# Fitting an antibody to a KTSC domain

How can an antibody grip a surface where exposed hydrophobic side chains lie among charges of both signs? Covering the former is favorable, but burying a charge without a partner is costly. This site on a KTSC domain-containing protein from Hyphomicrobium poses that problem across its strands and neighboring loops.

Target sequence: MVKRRDFRKSSAIHAAEYDGARKTLDITFADGSCFTYLEVPDREYEGLVKAASVAEYFKKRIRDKYMCEERIVRRSSRTKKNAGTRKPRRTLH

Starting antibody Fv: VH: QVQLVQSGAEVKKPGASVKVSCKASGYTFTRNVIHWVRQAPGQGLEWMGYISPRLRLEKYNEKFKGKATMTSDTSASTAYMELSSLRSDDTAVYYCARLSSRPWGFGYWGQGTTVTVSS VL: DIVMTQSPSTLSASVGDRVTITCKASQSINKYLAWYQQKPGKAPKLLISDASNLQSGVPSRFSGSGSGTEFTLTISSLQPDDFATYFCQQNSTSPYTFGQGTKLEIK

Every structure and binding outcome here comes from computation, not measurement. Residues are numbered sequentially along each chain, not by an antibody scheme. Each variant is made from, and compared with, the best design so far, called the parent.

## The heavy chain around target Met67 and Glu69

Q: Heavy-chain Glu58, in CDR-H2, only grazes target Met67. What does Glu58→Leu do?

A: It is predicted to impair binding, so the parent stays. The model cannot place this variant reliably, leaving no contacts to explain the result.

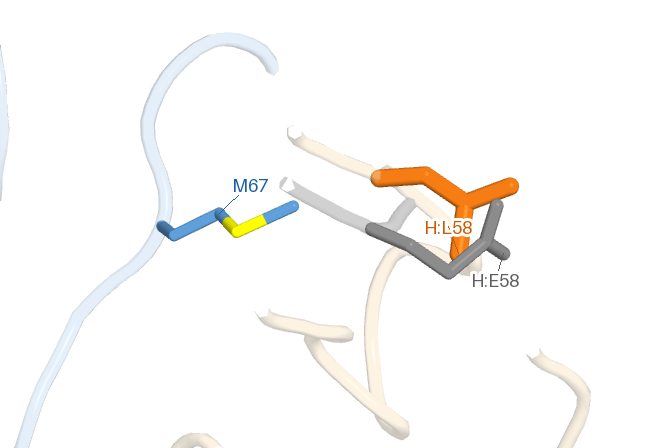
Heavy-chain Glu58→Leu beside target Met67, with the old side chain gray, the new one orange and the target blue. Each close-up shows one of several predicted models, with close polar atoms joined by dashes; the discussion ignores those that don't recur across predictions.

Q: Heavy-chain Val33, in CDR-H1, rests against target Met67 and Glu69, and its backbone hydrogen-bonds to Glu69. How does Val33→Leu fare?

A: The variant is more likely to bind, by the model, and becomes the parent. Leucine keeps the same contacts, although heavy-chain His35 loses its hydrogen bond to target Glu69. The longer side chain may fill the space beside target Met67 more snugly.

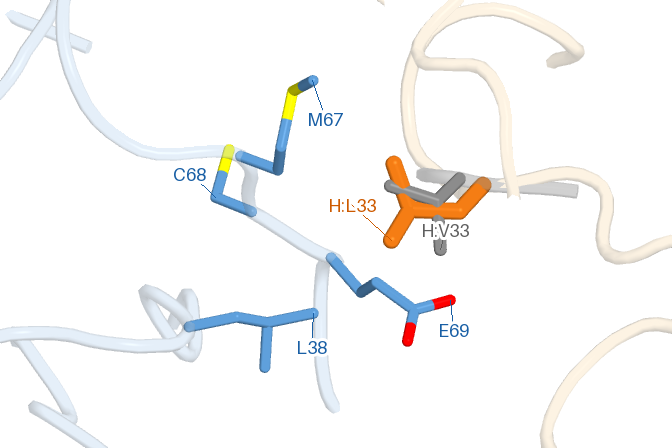
Heavy-chain Val33→Leu with target Leu38, Met67, Cys68 and Glu69.

Q: Heavy-chain Leu33 now contacts target Met67 and Glu69, while heavy-chain Ser101, in CDR-H3, touches target Ile72. What follows from combining Leu33→Phe and Ser101→Arg?

A: Together they are predicted to diminish binding sharply, and neither is kept. No dependable pose emerges. Either larger side chain could crowd the interface, but their effects cannot be separated.

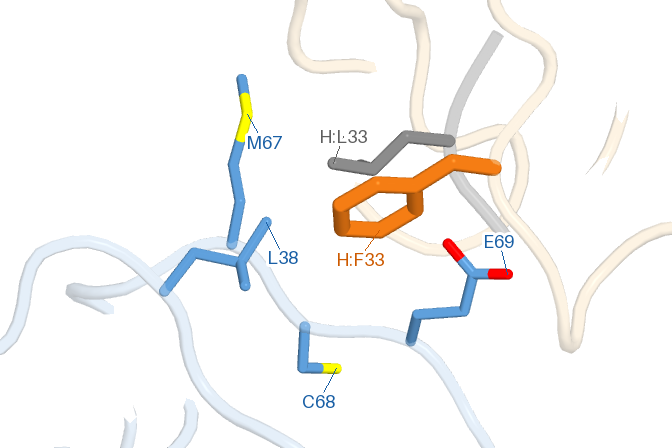
Heavy-chain Leu33→Phe with target Leu38, Met67, Cys68 and Glu69.

## Both chains around target Arg22 and Glu39

Q: Light-chain Tyr32, in CDR-L1, hydrogen-bonds to target Asp19 and lies against Ala21 and Arg22. What is the effect of Tyr32→Lys?

A: By the model, binding becomes less likely, and tyrosine stays. The antibody docks differently, with the lysine just brushing target Lys65. Losing the ring and hydroxyl may undermine the original arrangement, as might a positive charge near target Arg22.

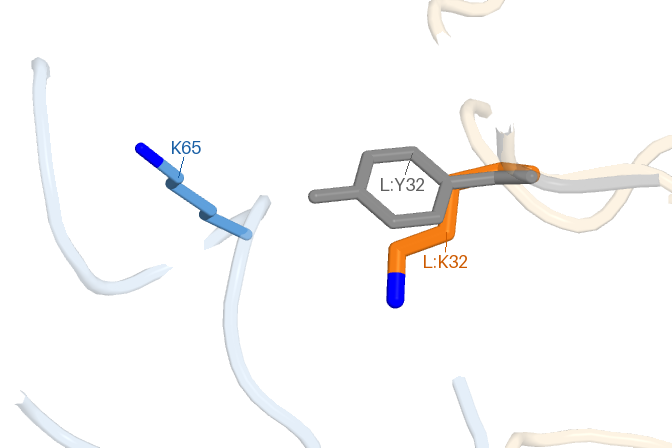
Light-chain Tyr32→Lys near target Lys65, with the old binder overlaid on the new pose.

Q: Heavy-chain Trp104, in CDR-H3, leans on target Arg22, and light-chain Ser94, in CDR-L3, scarcely reaches target Glu39. What happens with Trp104→Phe plus Ser94→Arg?

A: The pair is predicted to boost binding greatly, and both enter the parent. Phenylalanine contacts target Arg22, Thr36 and Arg71. The new arginine forms a salt bridge with target Glu39, while heavy-chain Lys59 gives up its own bridge there and settles against target Met67. A better-fitting ring, a better-placed charge or both could be responsible.

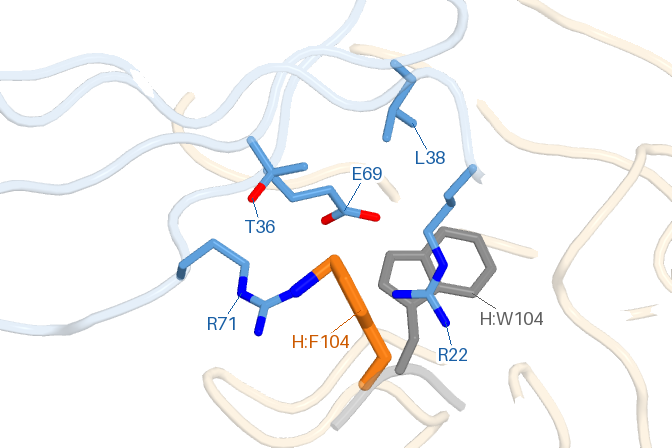
Heavy-chain Trp104→Phe with target Arg22, Thr36, Leu38, Glu69 and Arg71.

## Contacts at target Asp64, Asp19 and the Glu69 strand

Q: Heavy-chain Leu55, in CDR-H2, sits against target Asp64 and Met67. How does Leu55→Lys compare?

A: This variant is far less likely to bind, by the model, and is set aside. Lysine hydrogen-bonds to the backbone of target Arg63 but loses leucine's packing. Heavy-chain Arg54 also loses its bond to that backbone and its salt bridge with target Asp64. The added charge probably disturbs a neighbor already serving this acid.

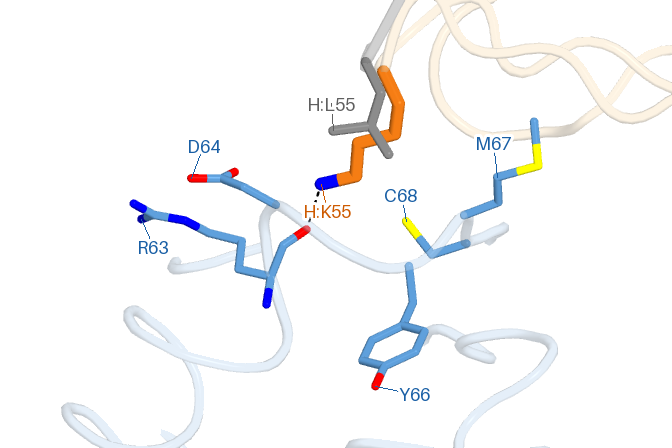
Heavy-chain Leu55→Lys with target Arg63, Asp64, Tyr66 and Met67.

Q: In this parent, light-chain Tyr32 hydrogen-bonds to target Asp19 and touches Arg22. What does Tyr32→Thr do?

A: It is predicted to diminish binding, so the parent stands. Threonine still touches target Arg22, but the bond to Asp19 disappears, presumably because the shorter side chain cannot reach.

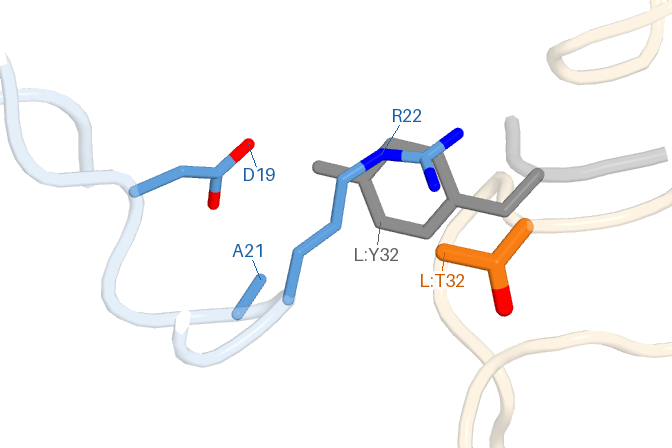
Light-chain Tyr32→Thr with target Asp19, Ala21 and Arg22.

Q: Heavy-chain Leu33 nestles against target Met67 and Glu69, with a backbone hydrogen bond to the latter. What about Leu33→Asp?

A: The substitution is predicted to impair binding severely and is dropped. Aspartate retains only the contact with target Met67, and heavy-chain Leu99 also loses touch with target Glu69, though heavy-chain Asn32 gains packing there. Repulsion between the two carboxylates is a likely cause.

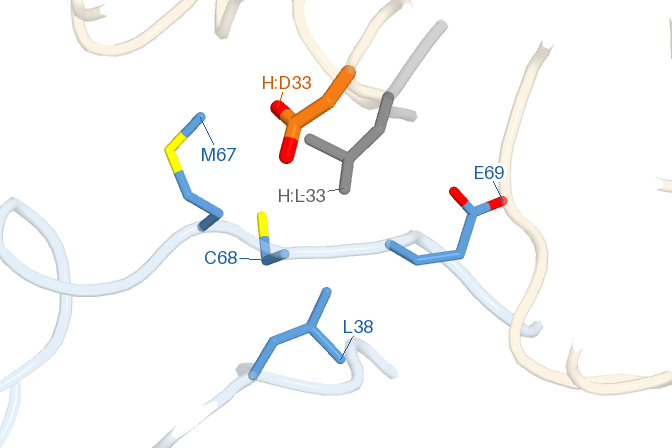
Heavy-chain Leu33→Asp with target Leu38, Met67, Cys68 and Glu69.

Q: Heavy-chain Arg31, in CDR-H1, lies along target Phe35 and Glu70, joining Glu70 through both a salt bridge and a backbone-to-backbone hydrogen bond. How does Arg31→Gly fare?

A: The model makes this variant less likely to bind, and arginine remains. The backbone bond survives, but the side-chain packing and salt bridge vanish. New CDR-H3 contacts with target Ile72 and Leu38 apparently do not compensate.

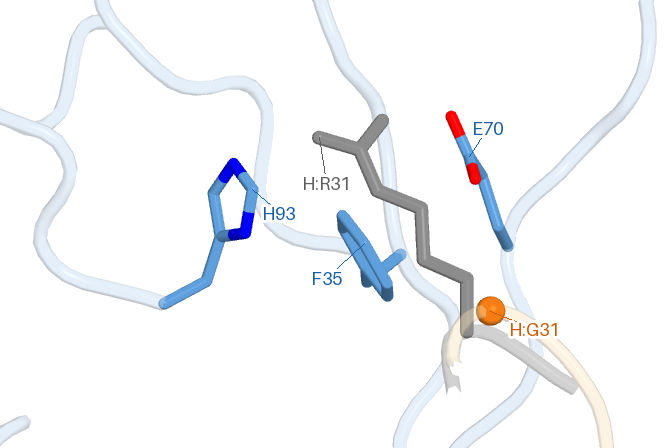
Heavy-chain Arg31→Gly with target Phe35, Glu70 and His93.

## The side chains surrounding target Arg22

Q: Light-chain Tyr32 spans target Asp19, which it hydrogen-bonds, and Arg22, which it rests against. What comes of Tyr32→Glu?

A: It is predicted to impair binding and is not carried forward. Glutamate touches target Arg22 and forms a salt bridge with it, but loses the bond to Asp19. Lysine and threonine lose that bond too, suggesting that tyrosine's reach and hydroxyl matter more here than charge.

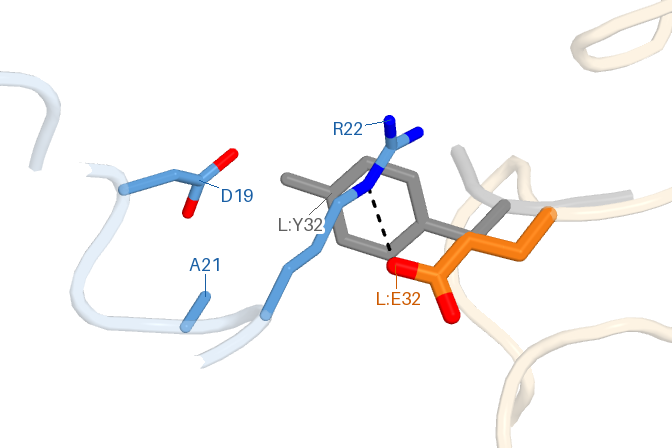
Light-chain Tyr32→Glu with target Asp19, Ala21 and Arg22.

Q: Heavy-chain Phe104 contacts target Arg22, Thr36 and Arg71, while light-chain Asn91, in CDR-L3, hydrogen-bonds to target Arg22. What do Phe104→Tyr and Asn91→Tyr do together?

A: Binding is less likely, by the model, so the parent is unchanged. Heavy-chain Tyr104 touches only target Arg71, and light-chain Tyr91 bonds to target Arg22 through its backbone. Heavy-chain Lys59 regains its bridge to target Glu39, but light-chain Asp50 loses its bridge to target Arg22, and heavy-chain Asn32 and Leu33 lose hydrogen bonds to target Glu69. Extra bulk at either position may shift the surrounding loops.

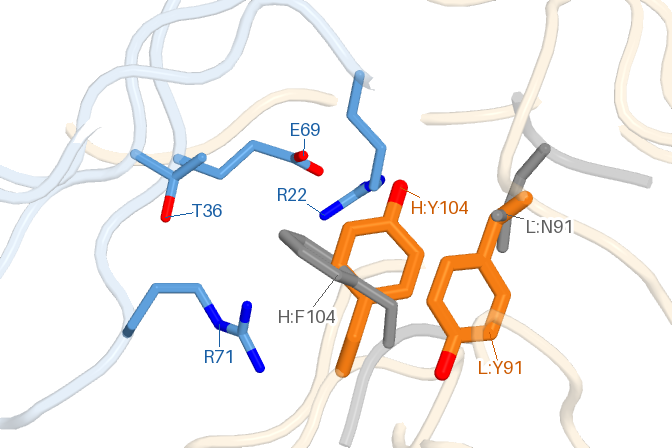
Heavy-chain Phe104→Tyr and light-chain Asn91→Tyr with target Arg22, Thr36, Glu69 and Arg71.

Q: Heavy-chain Phe104 sits among target Arg22, Thr36 and Arg71, and light-chain Arg94 pairs with target Glu39. What is the effect of Phe104→Leu with Arg94→Thr?

A: The combination is predicted to diminish binding greatly, and neither substitution is kept. Leucine reaches only target Arg22, while threonine hardly meets target Glu39, which pairs with heavy-chain Lys59 instead. The cost could lie in the missing ring, the missing arginine or both.

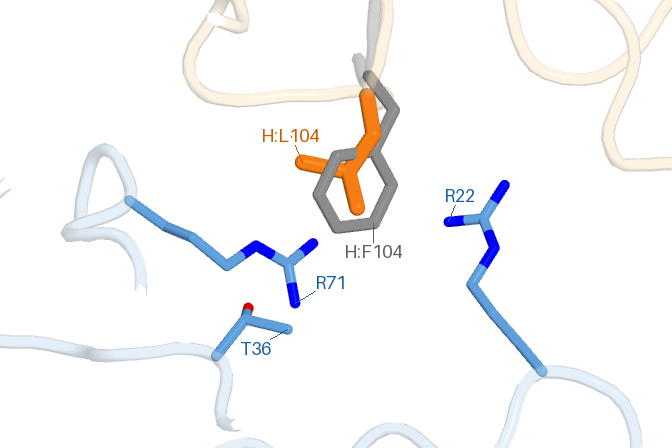
Heavy-chain Phe104→Leu with target Arg22, Thr36 and Arg71.

Q: Light-chain Asp50, in CDR-L2, forms a salt bridge with target Arg22. How does Asp50→Asn compare?

A: Asparagine is predicted to impair binding, so aspartate stays. A hydrogen bond to target Arg22 replaces the salt bridge. Because the two side chains are similar in shape, the lost charge is the likely explanation.

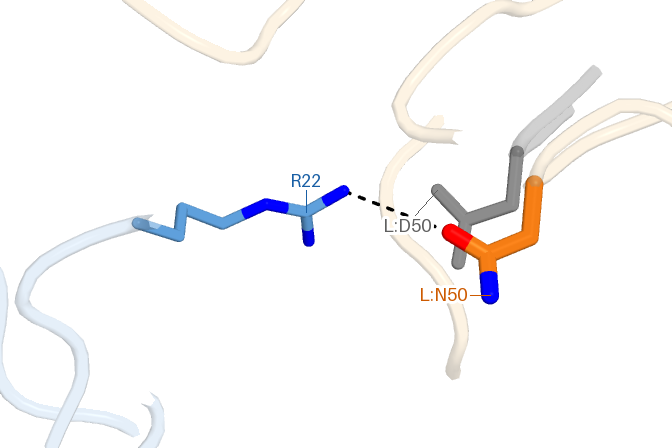
Light-chain Asp50→Asn with target Arg22.

## The target loops at Glu39 and Ala21

Q: Heavy-chain Tyr50, in CDR-H2, covers target Leu38 and Met67 and hydrogen-bonds to Glu39. What does Tyr50→Arg do?

A: It is predicted to improve binding, and this variant becomes the parent. Arginine gives up target Leu38, keeps Met67 and forms a salt bridge with Glu39. Its aliphatic stem probably preserves enough packing while its charged tip suits the acid better.

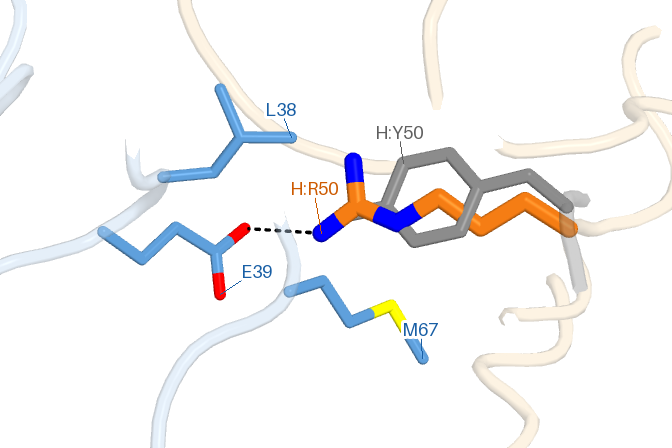
Heavy-chain Tyr50→Arg with target Leu38, Glu39 and Met67.

Q: Light-chain Asn30, in CDR-L1, makes glancing contact with target Ala21. How does Asn30→Arg fare?

A: The variant is about as likely to bind as the parent, by the model, and is not adopted. Arginine rests on target Ala21 while light-chain Tyr32 loses that contact, so the changes may cancel.

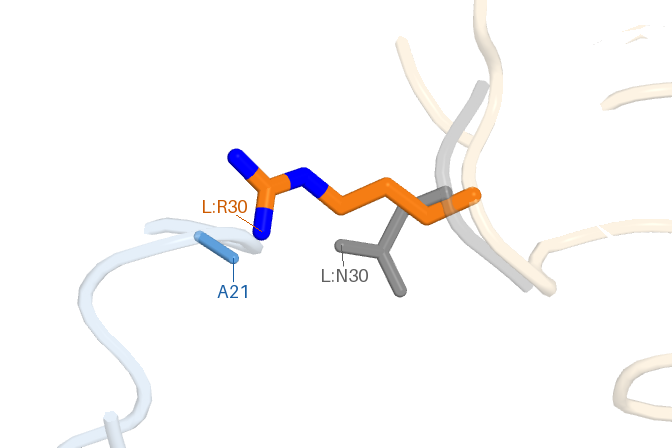
Light-chain Asn30→Arg with target Ala21.

## The whole interface

The best design carries heavy-chain Val33→Leu, Tyr50→Arg and Trp104→Phe, plus light-chain Ser94→Arg. By the model, it is far more likely to bind than the start, and its interface is confidently predicted.

Final sequence: VH: QVQLVQSGAEVKKPGASVKVSCKASGYTFTRNLIHWVRQAPGQGLEWMGRISPRLRLEKYNEKFKGKATMTSDTSASTAYMELSSLRSDDTAVYYCARLSSRPFGFGYWGQGTTVTVSS VL: DIVMTQSPSTLSASVGDRVTITCKASQSINKYLAWYQQKPGKAPKLLISDASNLQSGVPSRFSGSGSGTEFTLTISSLQPDDFATYFCQQNSTRPYTFGQGTKLEIK

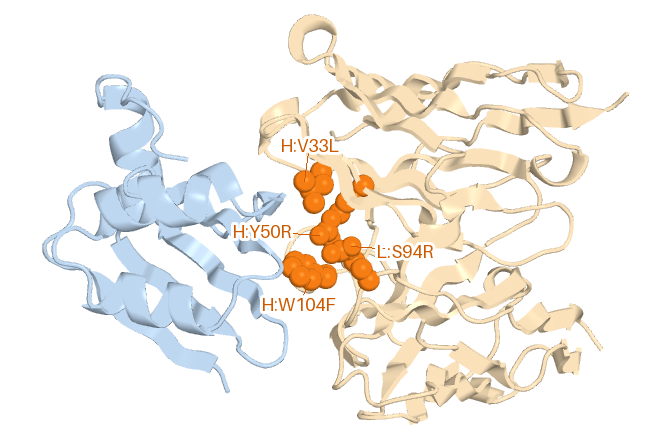
The final complex, with the target pale blue, the antibody pale orange and side chains that differ from the start as orange spheres.

Around target Met67, the predictions favor aliphatic packing from leucines at heavy-chain positions 33 and 55, with CDR-H1 supplying hydrogen bonds to target Glu69. They favor arginines facing the target's acids: heavy-chain Arg31 at Glu70, heavy-chain Arg50 at Glu39 and, judging by contacts alone, heavy-chain Arg54 at Asp64 and Arg102 at Asp26.

Around target Arg22, they favor a negative charge at light-chain position 50 and a tyrosine at light-chain position 32 that also reaches target Asp19. Heavy-chain Phe104 and light-chain Arg94 are favored together, with their separate shares unknown.

The predictions argue against an acid at heavy-chain position 33, lysine at heavy-chain position 55, leucine at heavy-chain position 58, and trading the light-chain tyrosine's hydrogen bond for a charge. Added charge appears to suit this target where it finds a partner while leaving neighboring bonds intact.